Student: The target is the N-terminal region of a phage integrase from Pasteurellaceae, with this sequence: MRDLVYSVSVLCKHNKDGSFGTAAERHKSLKSAMQAISDAGYGIRDVKQLKGKHIRFLVEKWKSDPNLSIGTIKNRMSHLRWLAERIGNPRIVERSNSSYAIKNRKYVDNIPIKLKTSLWSV

The starting binder is this nanobody: QVQLVESGGGLVQAGGSLRLSCAASGRSLFFFNMGWFRQAPGKEREIVGAINSLFGTTYYADSVRGRVTISRDYAQNTVYLQMNSLKPEDTAVYYCAAILVGQADNPLNQESYDYWGQGTQVTVSS

Backbone model:
């Protein structure tokens, strides 16, 4: 049965850039991220279907976790940018981590109103 | 699966205040958009307000606007409905409801929500 986690695992197995440890950490990180997207009820099954809203969901989830350091979040962002390049859609991830306010745990209060054109859409 | 349990209901005098809680178990509320609904005797269930978990954006029905506030506490996995300046017409059973953020639809439509608590009674006396 193919799902989003399977999709990213296949991609990671075919693209082992960097040292063995770097590739293994990236693979583990991306599997966890894809599982979280699936757990949130987004109905995508292929990493090529990833869009900016899925990335924003991950970032907000990580920012809300008091047990995750800013450094860990930044490392996960680098893995997401690597993935976006490999699927040919680098623009699903904003160029700078500052666009996500990763250092600011109060980011939710600072989101511009124009980003919320629908109450339920991200 | 998420389980929702409301609490904090009771009898309160008109003009008073009350805070309802909706405690979630099984899954983090961060995965869900949350709504508060109420149903008075003999009436249809109606939206009170909703909160988008990802951005914290809130919506409030016109009948309660300015008198209620929805907030959340991630550490306790709980959503709150703070109600002020209560009126007898606020008497109802209050329900919290949830839907996964990826499946969210119209927040005003109770049929958009998959998970519901059992409700808590609020009675506002003169």
């Amino acid at each position: 049965m193919r799902d989003l986690v399977y999709s990213v695992s296949v991609l990671c197995k075919h693209n082992k850039d960097g040292s063995f440890g770097t590739a293994a950490e990236r693979h583990k990180s991306l599997k966890s991220a894809m599982q979280a997207i699936s757990d949130a009820g987004y109905g995508i099954r292929d990493v090529k279907q990833l869009k900016g809203k899925h990335i924003r969901f991950l970032v907000e989830k990580w920012k809300s976790d008091p047990n995750l350091s800013i450094g860990t979040i930044k490392n996960r962002m680098s893995h997401l940018r690597w993935l976006a390049e490999r699927i040919g859609n680098p623009r699903i991830v904003e160029r700078s981590n500052s666009s996500y306010a990763i250092k600011n745990r109060k980011y939710v209060d600072n989101i511009p109103i124009k980003l919320k054109t629908s109450l339920w859409s991200v | 699966q998420v389980q929702l349990v409301e609490s904090g209901g009771g009898l309160v005098q008109a003009g008073g205040s009350l805070r309802l809680s909706c405690a979630a178990s099984g899954r983090s509320l961060f995965f869900f958009n949350m709504g508060w609904f109420r149903q008075a005797p003999g009436k249809e269930r109606e939206i009170v307000g909703a909160i988008n978990s990802l951005f914290g954006t809130t919506y409030y029905a016109d009948s309660v606007r300015g008198r209620v506030t929805i907030s959340r506490d991630y550490a306790q996995n709980t959503v709150y409905l703070q109600m002020n300046s209560l009126k007898p017409e606020d008497t109802a059973v209050y329900y919290c409801a949830a839907i996964l953020v990826g499946q969210a639809d119209n927040p005003l439509n109770q049929e958009s929500y998959d998970y519901w608590g059992q409700g808590t009674q609020v009675t506002v006396s003169s």

Residues are numbered sequentially along each chain, not by an antibody scheme. How does the nanobody sit?

Tutor: All the structures and binding effects here are computed predictions, not measurements. In CDR1, Phe30 and Phe31 lie against target helices around Phe57 and Lys61, while Arg27 hydrogen-bonds to the backbone of target Asp39. CDR3 covers target Ala40, Gly41 and Tyr42, and CDR2 reaches target Phe57, Glu60 and Trp120.

Student: Take F31L and N52A in the binder. Phe31 touches target Asp39, Ala40, Phe57 and Lys61; Asn52, in CDR2, grazes target Leu119 and Trp120.

Tutor: This design is expected to bind about as well as the start. Leu31 keeps only target Ala40, while Ala52 rests against target Trp120, so a loss and a gain may cancel. Neither mutation is kept.

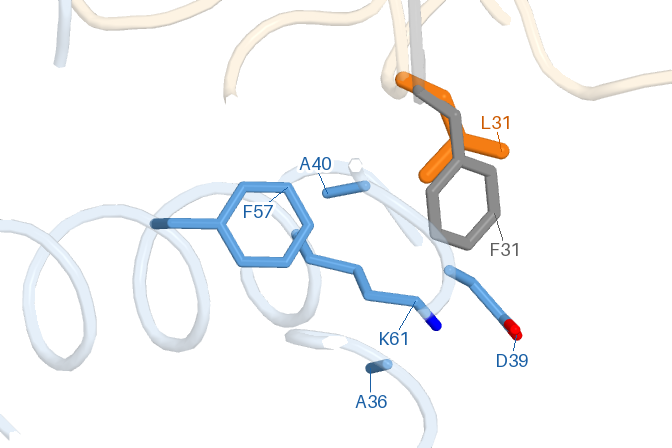
F31L near target Ala40, Phe57 and Lys61, with the old side chain gray, the new one orange and target residues blue. Only one of the repeated predictions is pictured each time, with dashes for its possible hydrogen bonds; some don't hold up in repeat predictions, and the text doesn't count them.

Student: What about A50G, V101Q and P107D? Ala50 in CDR2 and Pro107 in CDR3 meet target Trp120, and Val101, also in CDR3, sits against target Ala40, Tyr42 and Phe57.

Tutor: That is expected to be a weaker binder. Asp107 hydrogen-bonds to target Trp120, but Gly50 loses contact, Gln101 only skims the surface, and binder Phe31 leaves target Lys61. Polar glutamine may suit valine's largely hydrophobic patch poorly.

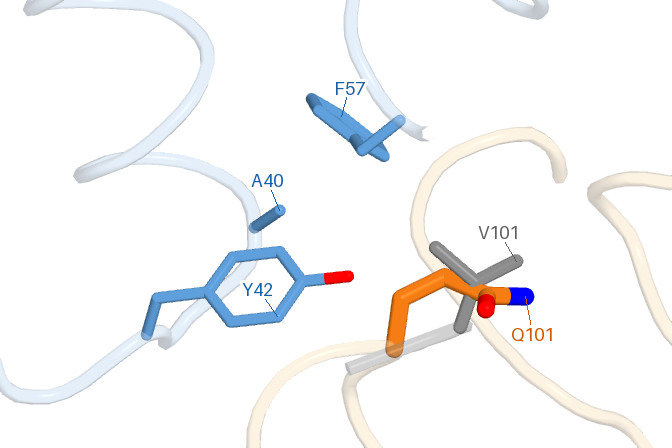
V101Q beside target Ala40, Tyr42 and Phe57.

Student: And L100S with Y113L, both in CDR3? Leu100 covers target Ala40 and Gly41; Tyr113 has no lasting contact.

Tutor: A much weaker binder is expected, with no reliable placement on the target. Serine may remove useful nonpolar packing, or Tyr113 may have supported the loop.

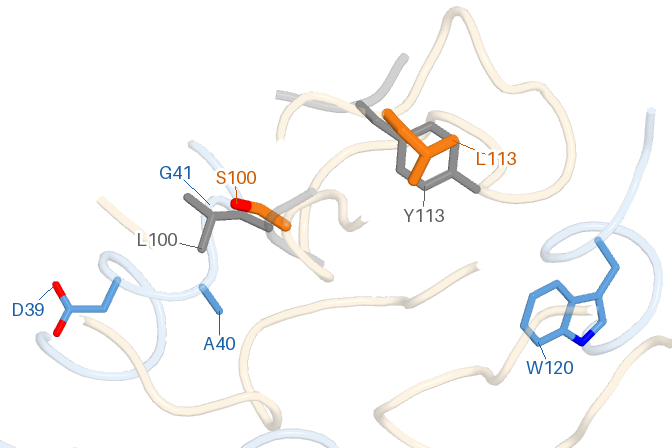
L100S and Y113L with target Ala40, Gly41 and Trp120.

Student: How about I51V and P107N? Ile51, in CDR2, brushes target Trp120, and Pro107 rests on it.

Tutor: Predicted binding is about unchanged, so the start remains the parent sequence, the best so far. The nanobody shifts and neither new residue holds a contact, suggesting that these particular contacts are dispensable.

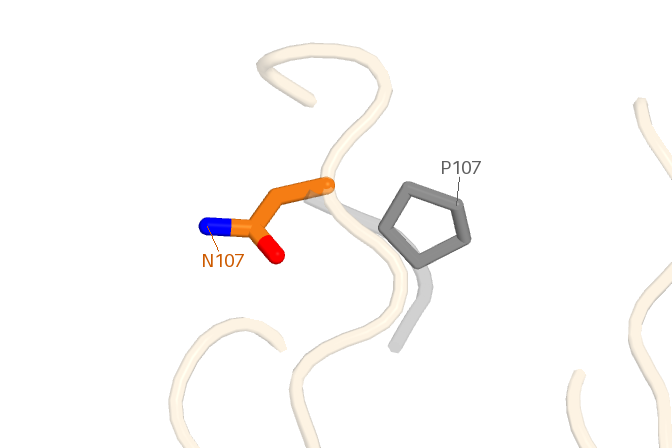
P107N, with the old binder laid onto the new pose and no target residue near enough to draw.

Student: What do L54V and P107L do? Leu54, in CDR2, touches target Phe57 and Glu60, and Pro107 touches target Trp120.

Tutor: This is expected to be a stronger binder, and it becomes the parent sequence. In a shifted pose, Val54 keeps the same partners, Leu107 meets target Leu119, and binder Ala50 leaves target Trp120. The compact valine or the leucine pairing may help; their effects cannot be separated.

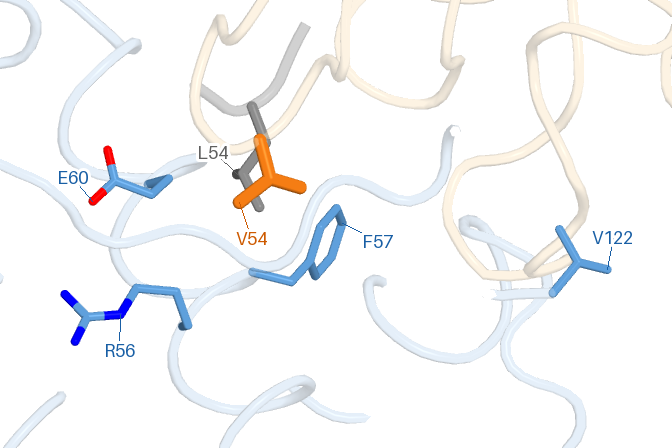
L54V near target Arg56, Phe57 and Glu60.

Student: Now F30L, Y59R and L108I. Phe30 spans target Phe57, Glu60, Lys61 and Ser64. Tyr59 in CDR2 touches target Leu119 and Trp120, and Leu108 in CDR3 touches target Leu119.

Tutor: Similar binding is expected, and the parent sequence stays. Leu30 retains only target Ser64, while Arg59 and Ile108 disengage. As the pose moves, binder Val54 trades target Glu60 for Arg56. The contacts do not explain why these losses cost so little.

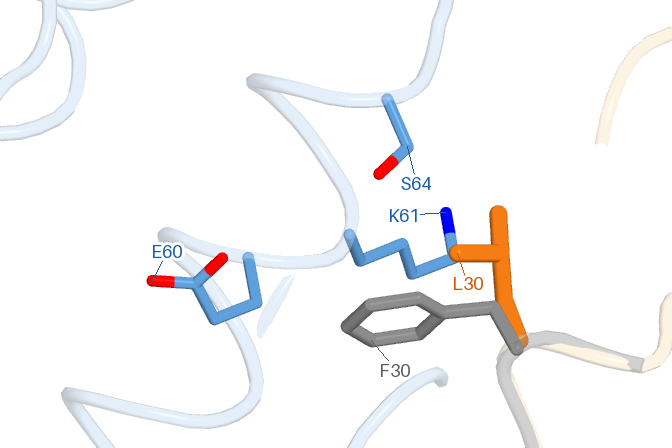
F30L near target Glu60, Lys61 and Ser64, with the old binder laid onto the new pose.

Student: Consider F31Y, F55V and L100M. Phe31 lies by target Ala40 and Phe57, Phe55 in CDR2 meets target Arg56, and Leu100 covers target Ala40 and Gly41.

Tutor: The design is expected to be a weaker binder. The pose shifts, with Tyr31 and Met100 keeping their partners and Val55 losing contact. Losing a ring against arginine could matter, as could methionine's greater flexibility.

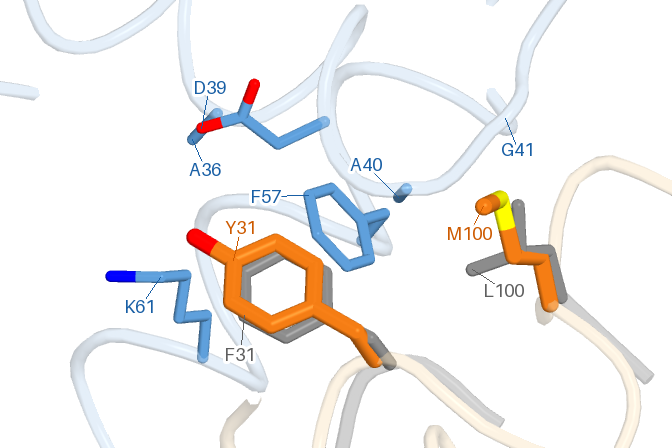
F31Y and L100M with target Ala40, Gly41 and Phe57.

Student: What of Y59F, L100P and L107I? Tyr59 meets target Leu119 and Trp120, Leu100 target Ala40 and Gly41, and Leu107 target Leu119.

Tutor: Expect a weaker binder. The nanobody moves, Phe59 disengages, Ile107 switches to target Trp120, and Pro100 hardly reaches leucine's partners. Proline may both reduce packing and constrain the loop.

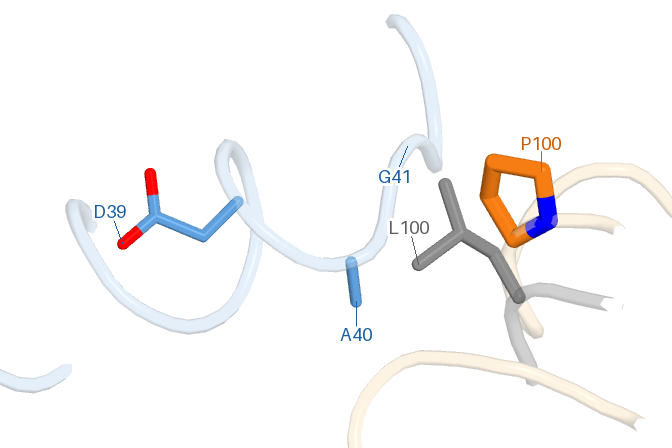
L100P beside target Asp39, Ala40 and Gly41.

Student: And G102A with Q103W, in CDR3? Gly102 makes a backbone-to-backbone hydrogen bond with target Ala40; Gln103 grazes target Gly41.

Tutor: This is expected to be a far weaker binder, and its position is uncertain. Added bulk at either site may disturb how the loop fits this close approach.

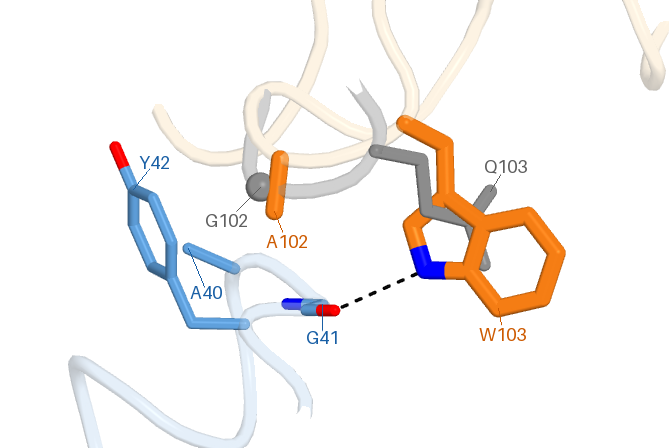
G102A and Q103W near target Ala40, Gly41 and Tyr42.

Student: Suppose G102A comes with F31M and Y59F. Gly102 hydrogen-bonds to target Ala40, Phe31 lies around target Ala40 and Phe57, and Tyr59 meets target Leu119 and Trp120.

Tutor: Again, a much weaker binder is expected. In the shifted pose, Met31 adds target Ala36 and Phe59 loses contact. Ala102 keeps the hydrogen bond and meets target Gly41 and Tyr42, while binder Val101 loses that tyrosine. The added methyl may displace its neighbor, though the contacts hardly explain so large a drop.

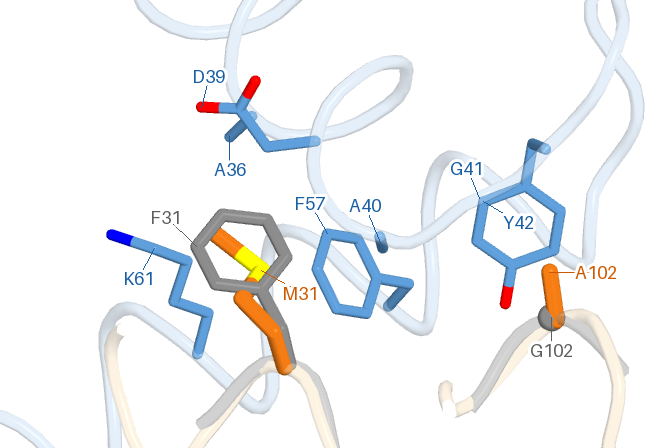
F31M and G102A near target Ala40, Tyr42 and Phe57, with the old binder laid onto the new pose.

Student: How do F31L, A50T and L108T fare? Phe31 occupies its site by target Ala40 and Phe57. Ala50 brushes target Leu119, and Leu108 rests against it.

Tutor: They are expected to give a far weaker binder, without a dependable pose. F31L was tolerated in another combination, which casts suspicion on the threonines. A branched residue at binder position 50 might crowd its surroundings.

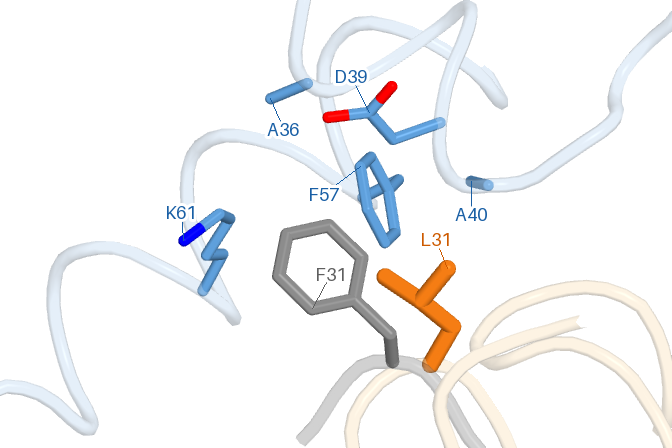
F31L among target Asp39, Ala40, Phe57 and Lys61.

Student: What about Y59P, L100V and G102P? Tyr59 touches target Leu119 and Trp120, Leu100 covers target Ala40 and Gly41, and Gly102 hydrogen-bonds to target Ala40.

Tutor: That design is expected to be a much weaker binder. It cannot be placed reliably, so its contacts are unknown. Proline has no backbone NH and restricts the chain, so either proline could distort its surroundings, and valine has less reach than leucine.

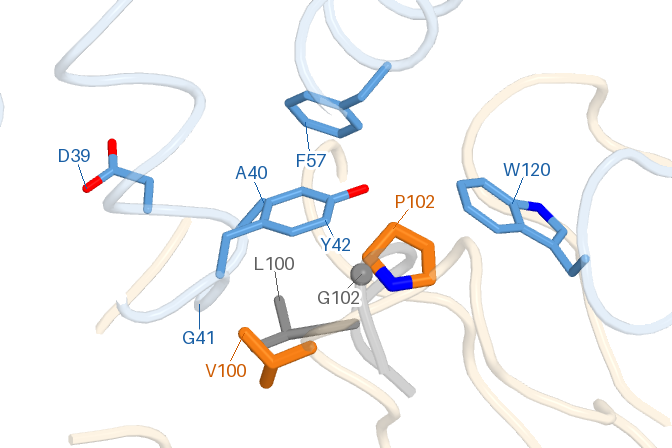
L100V and G102P near target Ala40, Gly41 and Tyr42.

Student: Then M34T and L108R? Met34, in CDR1, makes no stable target contact; Leu108 touches target Leu119.

Tutor: Binding is expected to be comparable, and neither mutation is kept. Neither new residue engages the target, so Leu108's contact appears optional.

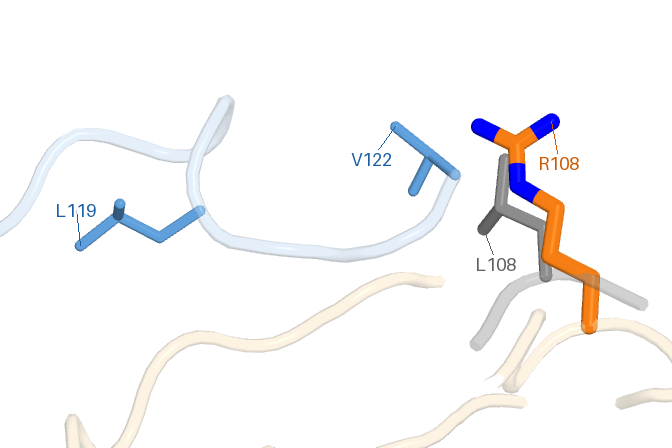
L108R near target Leu119 and Val122.

Student: Take F31Y, L100I and L107F. Phe31 touches target Asp39, Ala40, Phe57 and Lys61, Leu100 target Ala40 and Gly41, and Leu107 target Leu119.

Tutor: A weaker binder is expected. Tyr31 keeps its partners, and a shift brings Phe107 and binder Asn33, Ala50 and Asn52 against target Trp120. But Ile100 loses target Gly41, and binder Val101 loses target Tyr42. Packing there may matter more than extra contact with the tryptophan.

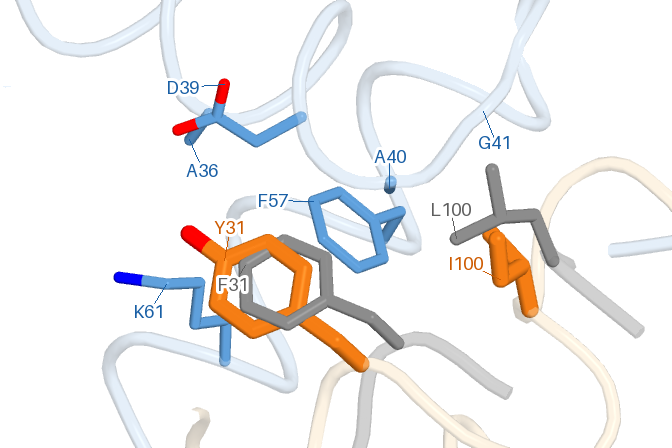
F31Y and L100I with target Ala40, Gly41 and Phe57.

Student: And Y59D with G102V? Tyr59 rests on target Leu119 and Trp120, and Gly102 pairs with the backbone of target Ala40.

Tutor: This is expected to be a far weaker binder, with no trustworthy pose. Valine may be too bulky or too restrictive for glycine's place, and aspartate would put a charge beside nonpolar target residues.

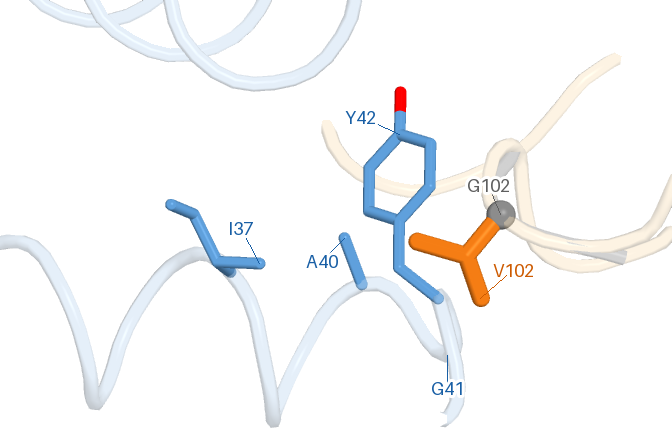
G102V near target Ala40, Gly41 and Tyr42, with the variant laid onto the earlier design's pose.

Student: How about F31Y and F55Y? Phe31 meets target Asp39, Ala40, Phe57 and Lys61, and Phe55 lies against target Arg56.

Tutor: The result is expected to be a stronger binder, and both mutations join the parent sequence. Tyr31 adds target Ala36, Tyr55 stays against target Arg56, and binder Val54 now reaches that arginine too. Tyrosine preserves the ring and adds a hydroxyl, which may suit these partly charged surroundings. The weaker designs containing F31Y also replaced Leu100, but neither tyrosine is tested alone.

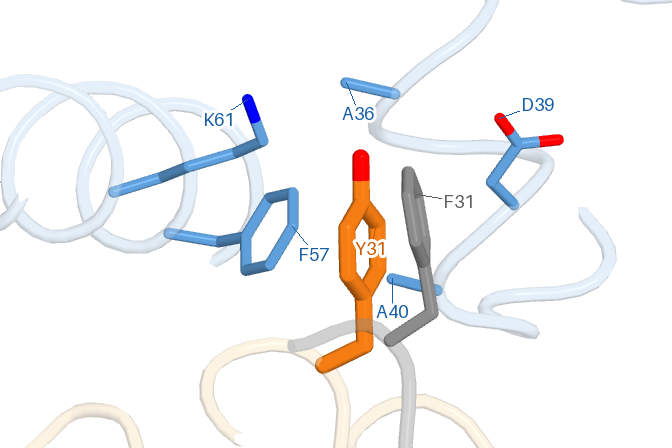
F31Y among target Ala36, Asp39, Ala40, Phe57 and Lys61.

Student: What do R27V, F30N and Y55D do? Arg27 hydrogen-bonds to the backbone of target Asp39, Phe30 spans target Phe57, Glu60, Lys61 and Ser64, and Tyr55 meets target Arg56.

Tutor: Expect a much weaker binder, whose placement is unresolved. Valine's side chain cannot make arginine's hydrogen bond, and two aromatic surfaces disappear. Any attraction between Asp55 and target Arg56 apparently fails to compensate.

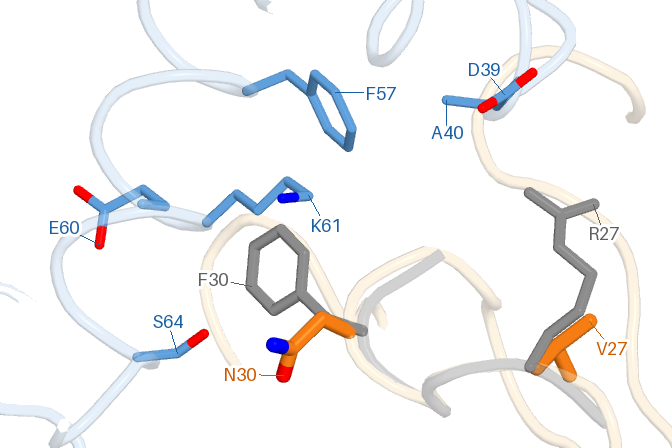
F30N and R27V near target Asp39, Phe57 and Lys61, with the variant laid onto the earlier design's pose.

Student: Consider S28K, F30W and A104E. Phe30 touches target Phe57, Glu60, Lys61 and Ser64, while Ser28 in CDR1 and Ala104 in CDR3 hold no contact.

Tutor: This is expected to be a stronger binder and becomes the parent sequence. The pose shifts, and Trp30 lies along target Lys61, Ser64 and Asp65. Binder Val54 leaves target Glu60, and binder Gln103 leaves target Gly41. The broader ring may fit the helix end better, though Lys28 and Glu104, which stay off the target, could contribute indirectly.

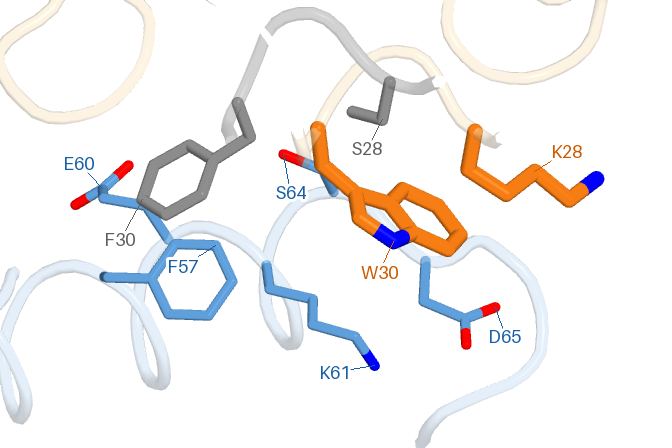
F30W and S28K near target Lys61, Ser64 and Asp65.

Student: Which design is best overall?

Tutor: That last one, which is expected to be a far stronger binder than the start and has a confidently predicted interface. It carries S28K, F30W, F31Y, L54V, F55Y, A104E and P107L, giving this sequence: QVQLVESGGGLVQAGGSLRLSCAASGRKLWYFNMGWFRQAPGKEREIVGAINSVYGTTYYADSVRGRVTISRDYAQNTVYLQMNSLKPEDTAVYYCAAILVGQEDNLLNQESYDYWGQGTQVTVSS

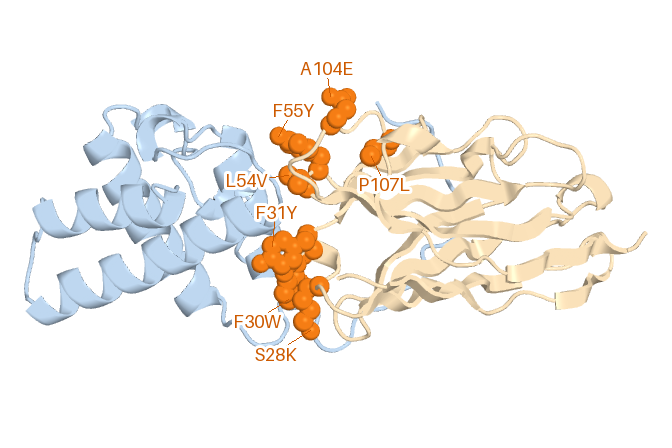
The whole final complex, with the target pale blue, the binder pale orange and side chains that differ from the start as orange spheres.

Student: So what does this target want from a binder?

Tutor: The predictions favor a close CDR3 fit, with Leu100 over target Ala40 and Gly41, nonpolar Val101 against target Tyr42 and Phe57, and Gly102 hydrogen-bonded to the backbone of target Ala40. In CDR1, they favor aromatic rings at 30 and 31 around target Lys61, alongside Arg27's bond to the backbone of target Asp39. In CDR2, they favor compact Val54 and a ring at 55 beside target Arg56.

They argue against replacing binder Leu100 or Gly102, making position 101 polar, or removing the ring at 55. Every such design is expected to be weaker, though each carries other mutations too. Contacts with target Leu119 and Trp120 appear easier to give up.